The target was a zinc finger ZPR1-type domain-containing protein. Its binding site consisted of an exposed strand edge, the loop following that strand, and a neighbouring helical surface.

Target sequence: MRKVIPGPCPTCNSEIEYVYTTENIPFFSDILIISAVCPSCGYKFTDTQMLKHGEPMRYVFRTSRQEDLSVRIVRSMSAAIEIPELGVRIDPGPTCQGFVSNIEGVLDRIVQAVGSAIIGGDDDERENARVLLEKIAQVKSGELPVTIILEDPSGNSAIVSDDAEKSTYTVEPEPDG

Starting minibinder, 68 residues: SGIITIVAQFYDANGKLWRIFVRERPEDSDVWEKTPVPYDPDTITEAMLEKLLKEQGVNEVIRIRLGQ

Structure prediction before any mutation:
Amino acid sequence: MRKVIPGPCPTCNSEIEYVYTTENIPFFSDILIISAVCPSCGYKFTDTQMLKHGEPMRYVFRTSRQEDLSVRIVRSMSAAIEIPELGVRIDPGPTCQGFVSNIEGVLDRIVQAVGSAIIGGDDDERENARVLLEKIAQVKSGELPVTIILEDPSGNSAIVSDDAEKSTYTVEPEPDG
Amino acid sequence: SGIITIVAQFYDANGKLWRIFVRERPEDSDVWEKTPVPYDPDTITEAMLEKLLKEQGVNEVIRIRLGQ
């Protein structure tokens, strides 16, 4: 399904087209993609939202070889990613846009963020950042296994691999212990 | 105007927040040019920081523990 709805640009108030597209990705609920480009001021917007309530979902994938870097990750605007061996967690912000990428692409986002400490850190902080960057290079080469944890309260995210552990979790109180 | 804002929060080995960087890039570019904004533990809590980041329209927060 594709639908175009006119509306105001939030930056310059020109009338622009908001494009609503539904995608059916295997093993998921339908995903709504909302996009707009303002020709007047260059504003761009892309968002991915679930069309149905899903249960909170967790995926866990352990890399073991270089080919695993190509494992696809579908991330909605509400998903968090954690890589414990690297000490890294990525949380969605209020304007988070979903994406479809792979494990290497997630690592590249982390590399760019770690680069901030190279530029703005003191000597010890720069050295620790270089150590982390070297670990990430080892992950990319397949020499260092890591655990990728994806948690999405909306259920519209996944690590696309038969080897990924998939589980639900609940926001309701746990049974009395 | 197609700007992506990302916050990188760095923690030391003890889990204490020591650096915050706000980074912006054009949506179609890989270049990050912003100078870090230091965290001041005397005046900003993590809850106040999260509120501030929400008001600035942050795309994502990347939390990194160094020195492990």

None of these binders was made or assayed, so every structure and outcome is a computed prediction. In the starting model, the binder's fourth strand paired with the target backbone at G87, R89 and D91, while its first two strands faced the helices. Each mutant was built on, and compared with, the best design so far, called the parent.

## Mutant 1: S1->G

The binder's N-terminal serine had no lasting contact with the target. Replacing it was predicted to be harmless, and the parent stayed. Glycine found no partner either, as might be expected at a loose chain end.

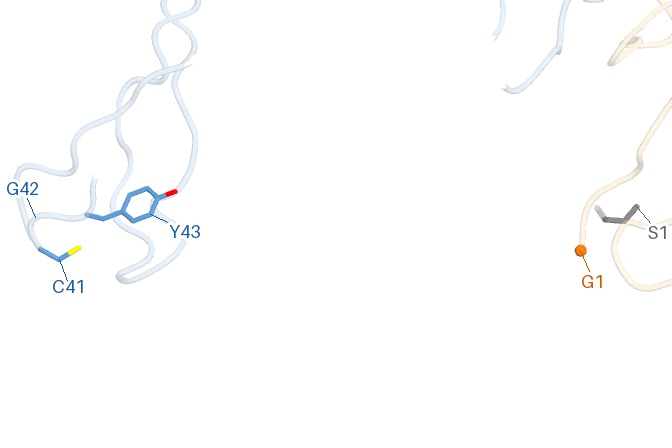
S1->G near target C41, G42 and Y43, with the old side chain gray, the new residue orange and target residues blue. Each close-up shows one of several predicted models, with close polar atoms joined by dashes; the discussion ignores those that don't recur across predictions.

## Mutant 2: W32->H

This loop tryptophan lay against target Q112 and hydrogen-bonded to it. Predicted binding hardly changed, and the substitution was not kept. Histidine held neither contact, which suggested that they contributed little.

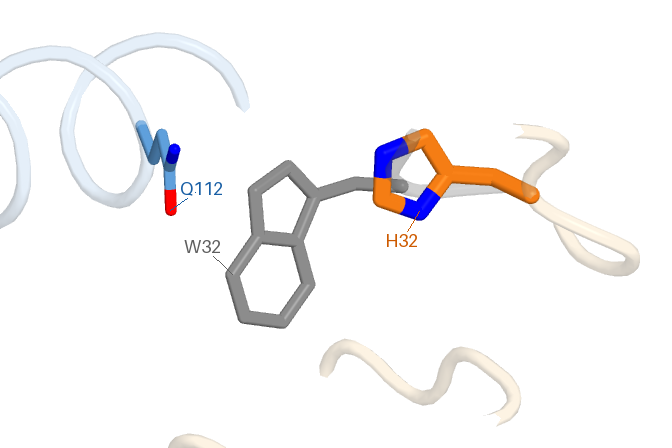
W32->H beside target Q112.

## Mutant 3: E60->V

On the binder's fourth strand, E60 formed salt bridges with target R75 and R109 and rested on I90. The mutant came out level with the parent, which was retained. Valine only grazed these residues, while binder I62 picked up contact with target R109. The new packing may have offset the lost charge pairs, or exposure to water may have limited their value.

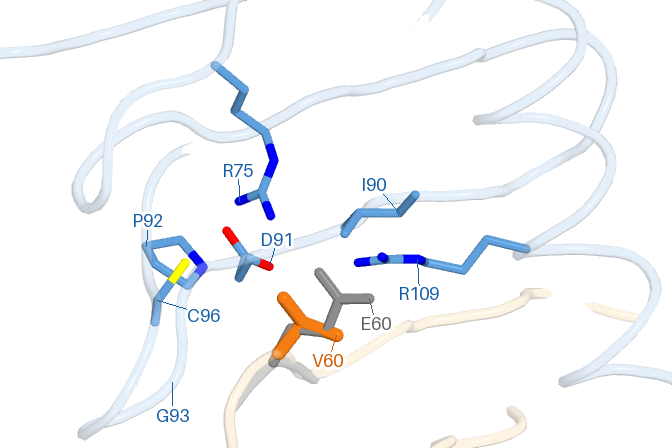
E60->V among target R75, I90, D91 and R109.

## Mutant 4: V58->T, L66->H and G67->H

Binder V58 hydrogen-bonded through its backbone to target T95. At the far end of the fourth strand, L66 nestled against target N128, A129 and L132, and loop residue G67 just brushed N128. The combination was a predicted loss and was dropped.

T58 kept the backbone bonds. H67 reached target L86, V131 and L132 and hydrogen-bonded to L86, N128 and K135, but H66 was left skimming N128, and binder I64 lost target V88. Lost nonpolar packing may have outweighed the additions, though no one substitution could be blamed.

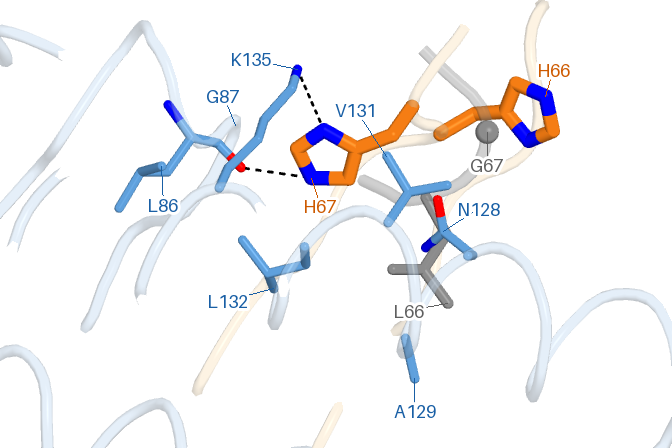
G67->H and L66->H with target L86, N128, A129, V131, L132 and K135.

## Mutant 5: L66->E

Here the leucine lying on target N128, A129 and L132 was changed alone. The modelled interface deteriorated, so leucine stayed. Glutamate touched and hydrogen-bonded to N128 but gave up A129 and L132, and binder F10 lost target V114. A charged group probably suited this partly nonpolar helix face less well than leucine did.

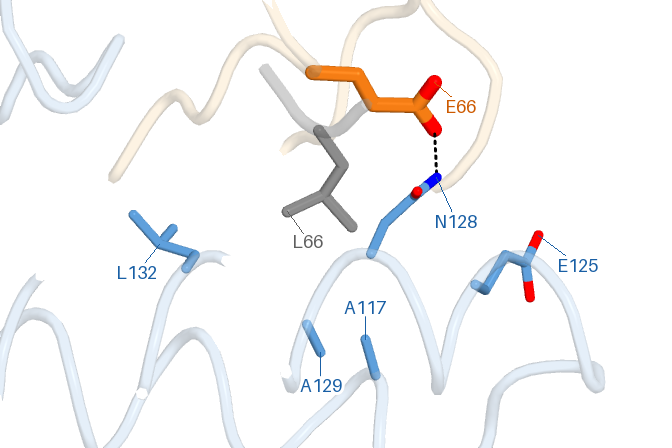
L66->E facing target E125, N128, A129 and L132.

## Mutant 6: V58->A

V58 sat in the loop leading into the binder's fourth strand, holding target T95 through backbone hydrogen bonds. Alanine gave a large predicted gain, and this mutant became the parent.

The bonds to T95 were unchanged. Binder R23 gained packing on target A113 and lost its bond to the Q112 backbone, while binder L66 lost target L132. These contacts did not explain the gain. One possibility was that a smaller side chain let the loop settle with less strain.

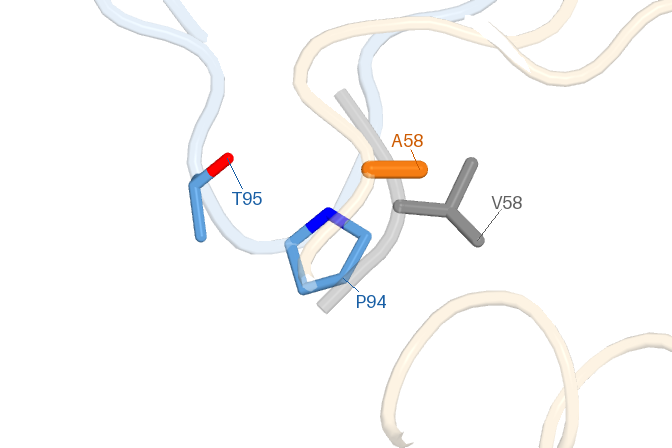
V58->A next to target P94 and T95.

## Mutant 7: N59->D

Binder loop residue N59 bonded through its backbone to target G93 and T95, and through its side chain to the T95 backbone. Aspartate was expected to hurt and was not carried forward. Its backbone bonds survived, but its side chain switched to the T95 side chain. Unlike asparagine, aspartate has no side-chain hydrogen bond donor, and its charge may have been costly so close to the target loop.

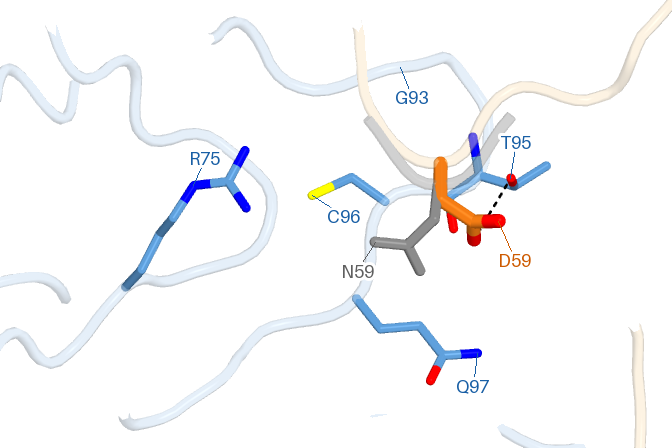
N59->D with target R75, G93, T95, C96 and Q97.

## Mutant 8: A58->Q

The parent's A58 held target T95 by backbone bonds alone. The glutamine mutant was a far poorer predicted binder, so alanine remained. The complex could not be modelled reliably, leaving no new contacts to interpret. Together with the advantage of alanine over valine, this suggested little tolerance for bulk here.

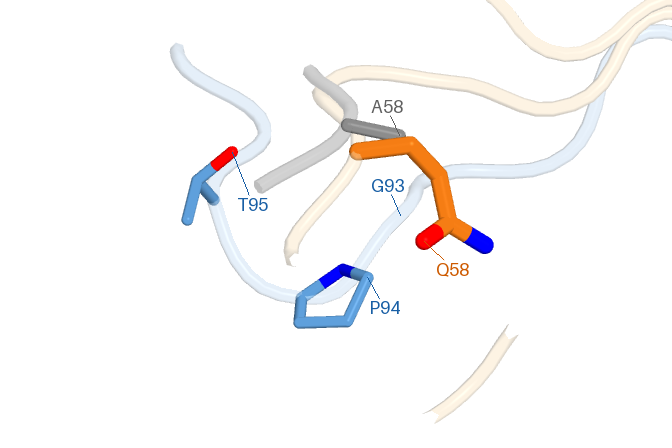
A58->Q near target G93, P94 and T95.

## Mutant 9: N59->L

This substitution removed the amide that linked binder N59 to the target T95 backbone. It was predicted to be neutral, and the parent was unchanged. Leucine preserved the backbone bonds to target G93 and T95 and leaned on C96. The amide therefore seemed replaceable, making charge the likelier problem with aspartate.

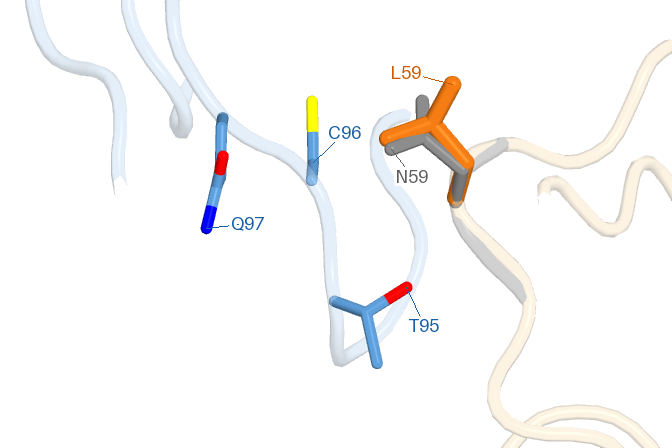
N59->L by target T95, C96 and Q97, with the old binder superimposed on the new pose.

## Mutant 10: F10->Q, K34->L and G57->T

In the binder's first strand, F10 covered target A113, V114 and A117. Third-strand K34 touched target S116, and the backbone of loop residue G57 bonded to target T95. Changing all three brought a large predicted loss, and the mutant was discarded.

No trustworthy binding arrangement emerged. Glutamine may have been a poor cover for the nonpolar patch, or the loop may have needed glycine's backbone freedom, but the three effects could not be separated.

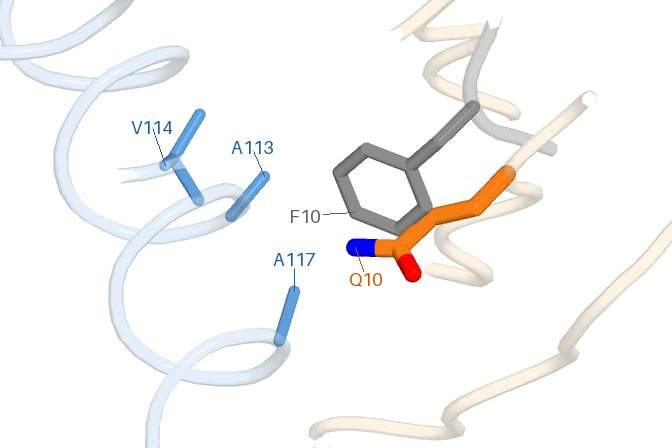
F10->Q opposite target A113, V114 and A117.

## Mutant 11: R23->L

R23, on the binder's second strand, lay against target Q112 and A113 without hydrogen-bonding to them in this parent. Leucine was predicted to be helpful and was carried forward.

L23 kept contact with Q112. Around it, binder I6 reached target R109, binder F10 reached target S116, and binder R19 bonded to the target G120 backbone, although binder F21 lost target A117. A compact nonpolar side chain plausibly let the sheet sit better on the helix.

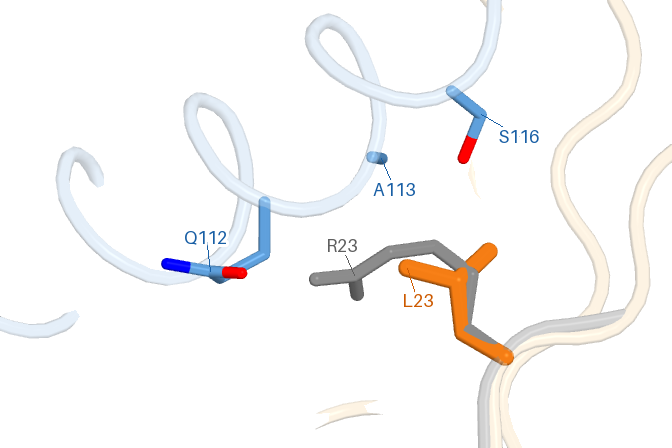
R23->L with target Q112, A113 and S116, the old binder overlaid on the new pose.

## Mutant 12: Y39->F

Binder Y39 occupied a loop with no persistent target contact. Removing its hydroxyl made no real difference to predicted binding, and tyrosine stayed. Phenylalanine did not engage the target either, which fitted a position outside the interface.

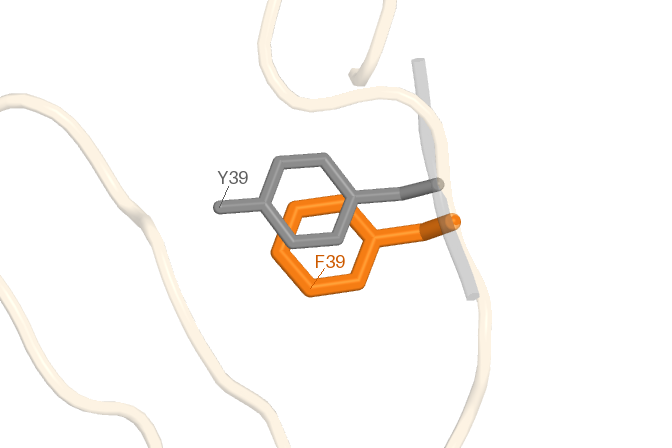
Y39->F, with no target residue near enough to show.

## Mutant 13: Q9->L, W18->L and L53->F

Binder Q9, in the first strand, had no regular target partner. Second-strand W18 rested on target E125, and L53, in the binder's helix, on target P94. The modelled interface improved, and all three substitutions passed into the parent.

L9 still made no steady contact, while L18 and F53 kept their predecessors' partners. Binder R19 and L66 both gained packing on target E125, giving up target G120 and L132 respectively. A better fit around E125 or P94, or a steadier binder sheet, could have been responsible, but none of the substitutions was tried alone.

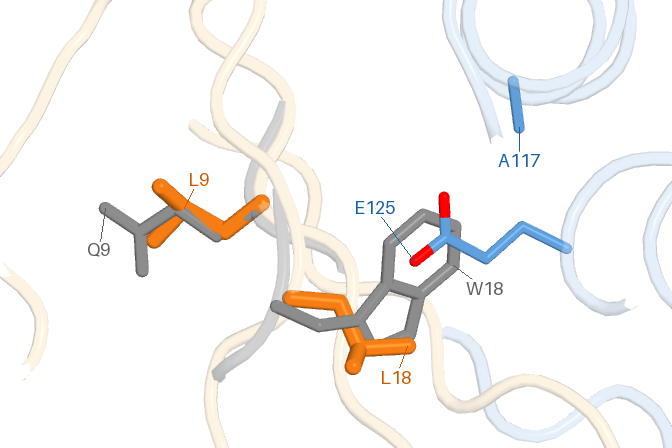
W18->L and Q9->L with target A117 and E125.

## Mutant 14: R19->G

Second-strand R19 lay along target E125 and formed a salt bridge with it. Deleting the side chain was predicted to be harmless, though it earned no place in the parent. Glycine lost both interactions, so this charge pair was apparently dispensable.

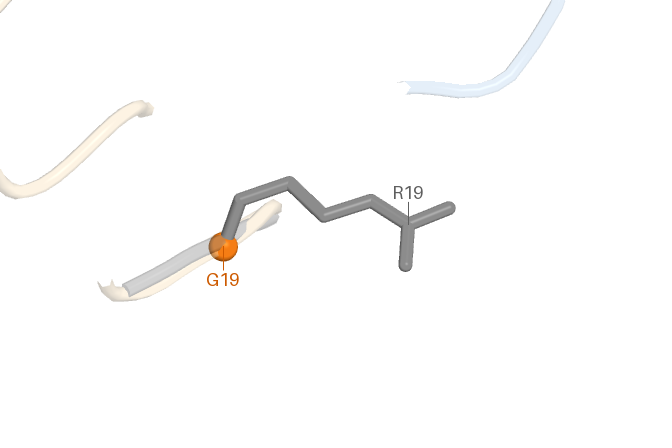
R19->G, with the old binder placed on the new pose and no target residue close enough to draw.

## Mutant 15: I6->D

I6, in the binder's first strand, pressed against target R109. Aspartate was predicted to be very harmful and was rejected.

Although it might have paired with that arginine, D6 made no stable target contact. The binder shifted, with F10 leaving target V114, S116 and A117, and binder V7 and L9 moving onto that helix. Aspartate is a poor strand former and costly to bury, so it probably disturbed how the sheet met the target.

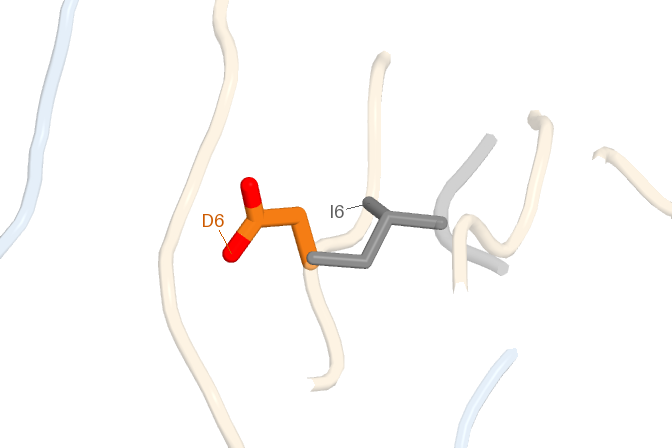
I6->D, with the old binder aligned to the new pose and no target residue within drawing range.

## Mutant 16: F10->H

Binder F10 now spanned target V114, S116 and A117. Histidine brought neither a predicted gain nor a loss, and phenylalanine was retained. H10 kept that packing and added a hydrogen bond to the target A113 backbone, suggesting that a more polar flat ring could do the same job.

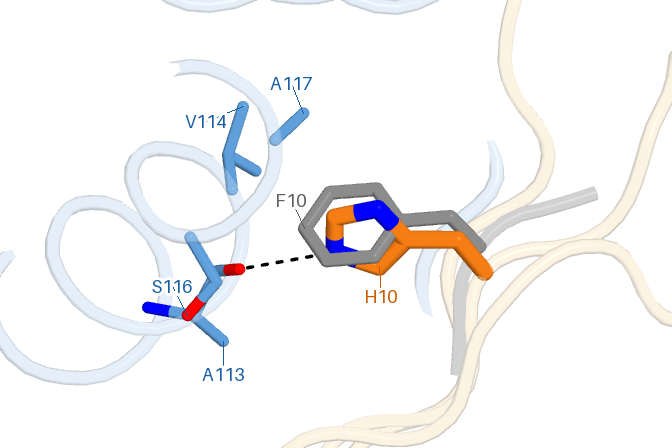
F10->H against target A113, V114, S116 and A117.

## The best design and what the target favored

Mutant 13 was the best overall and a far better predicted binder than the start. It carried Q9->L, W18->L, R23->L, L53->F and V58->A.

Final sequence: SGIITIVALFYDANGKLLRIFVLERPEDSDVWEKTPVPYDPDTITEAMLEKLFKEQGANEVIRIRLGQ

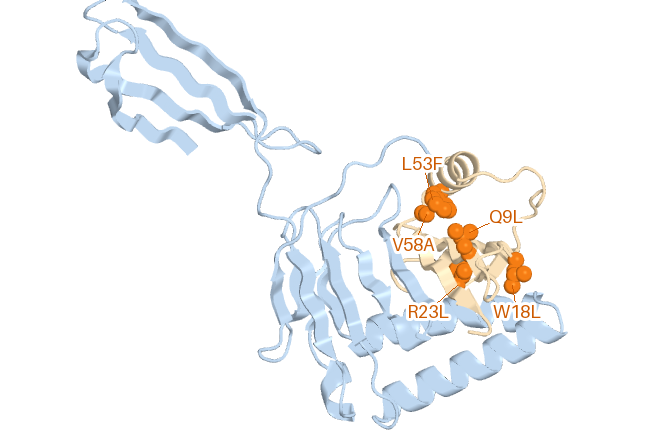
The final complex, with the target pale blue, the binder pale orange and side chains that differ from the start as orange spheres.

The predictions favored an interface built on backbone pairing, with binder V61, R63 and R65 along target D91, R89 and G87, and binder residues 57 to 59 holding the target loop around T95. In that binder loop, they preferred a small alanine at 58 and an uncharged residue, asparagine or leucine, at 59.

Against the target helices, the models favored mostly nonpolar binder side chains: isoleucine at 6, a ring at 10, and leucine at 23 and 66, alongside I62 and I64, which were never varied. L9, L18 and F53 were supported only as a set. The salt bridges from binder R19 and E60, and the contacts of W32, could each be lost at little predicted cost. The substitutions to avoid were acidic residues at binder positions 6, 59 and 66, and a long side chain such as glutamine at 58.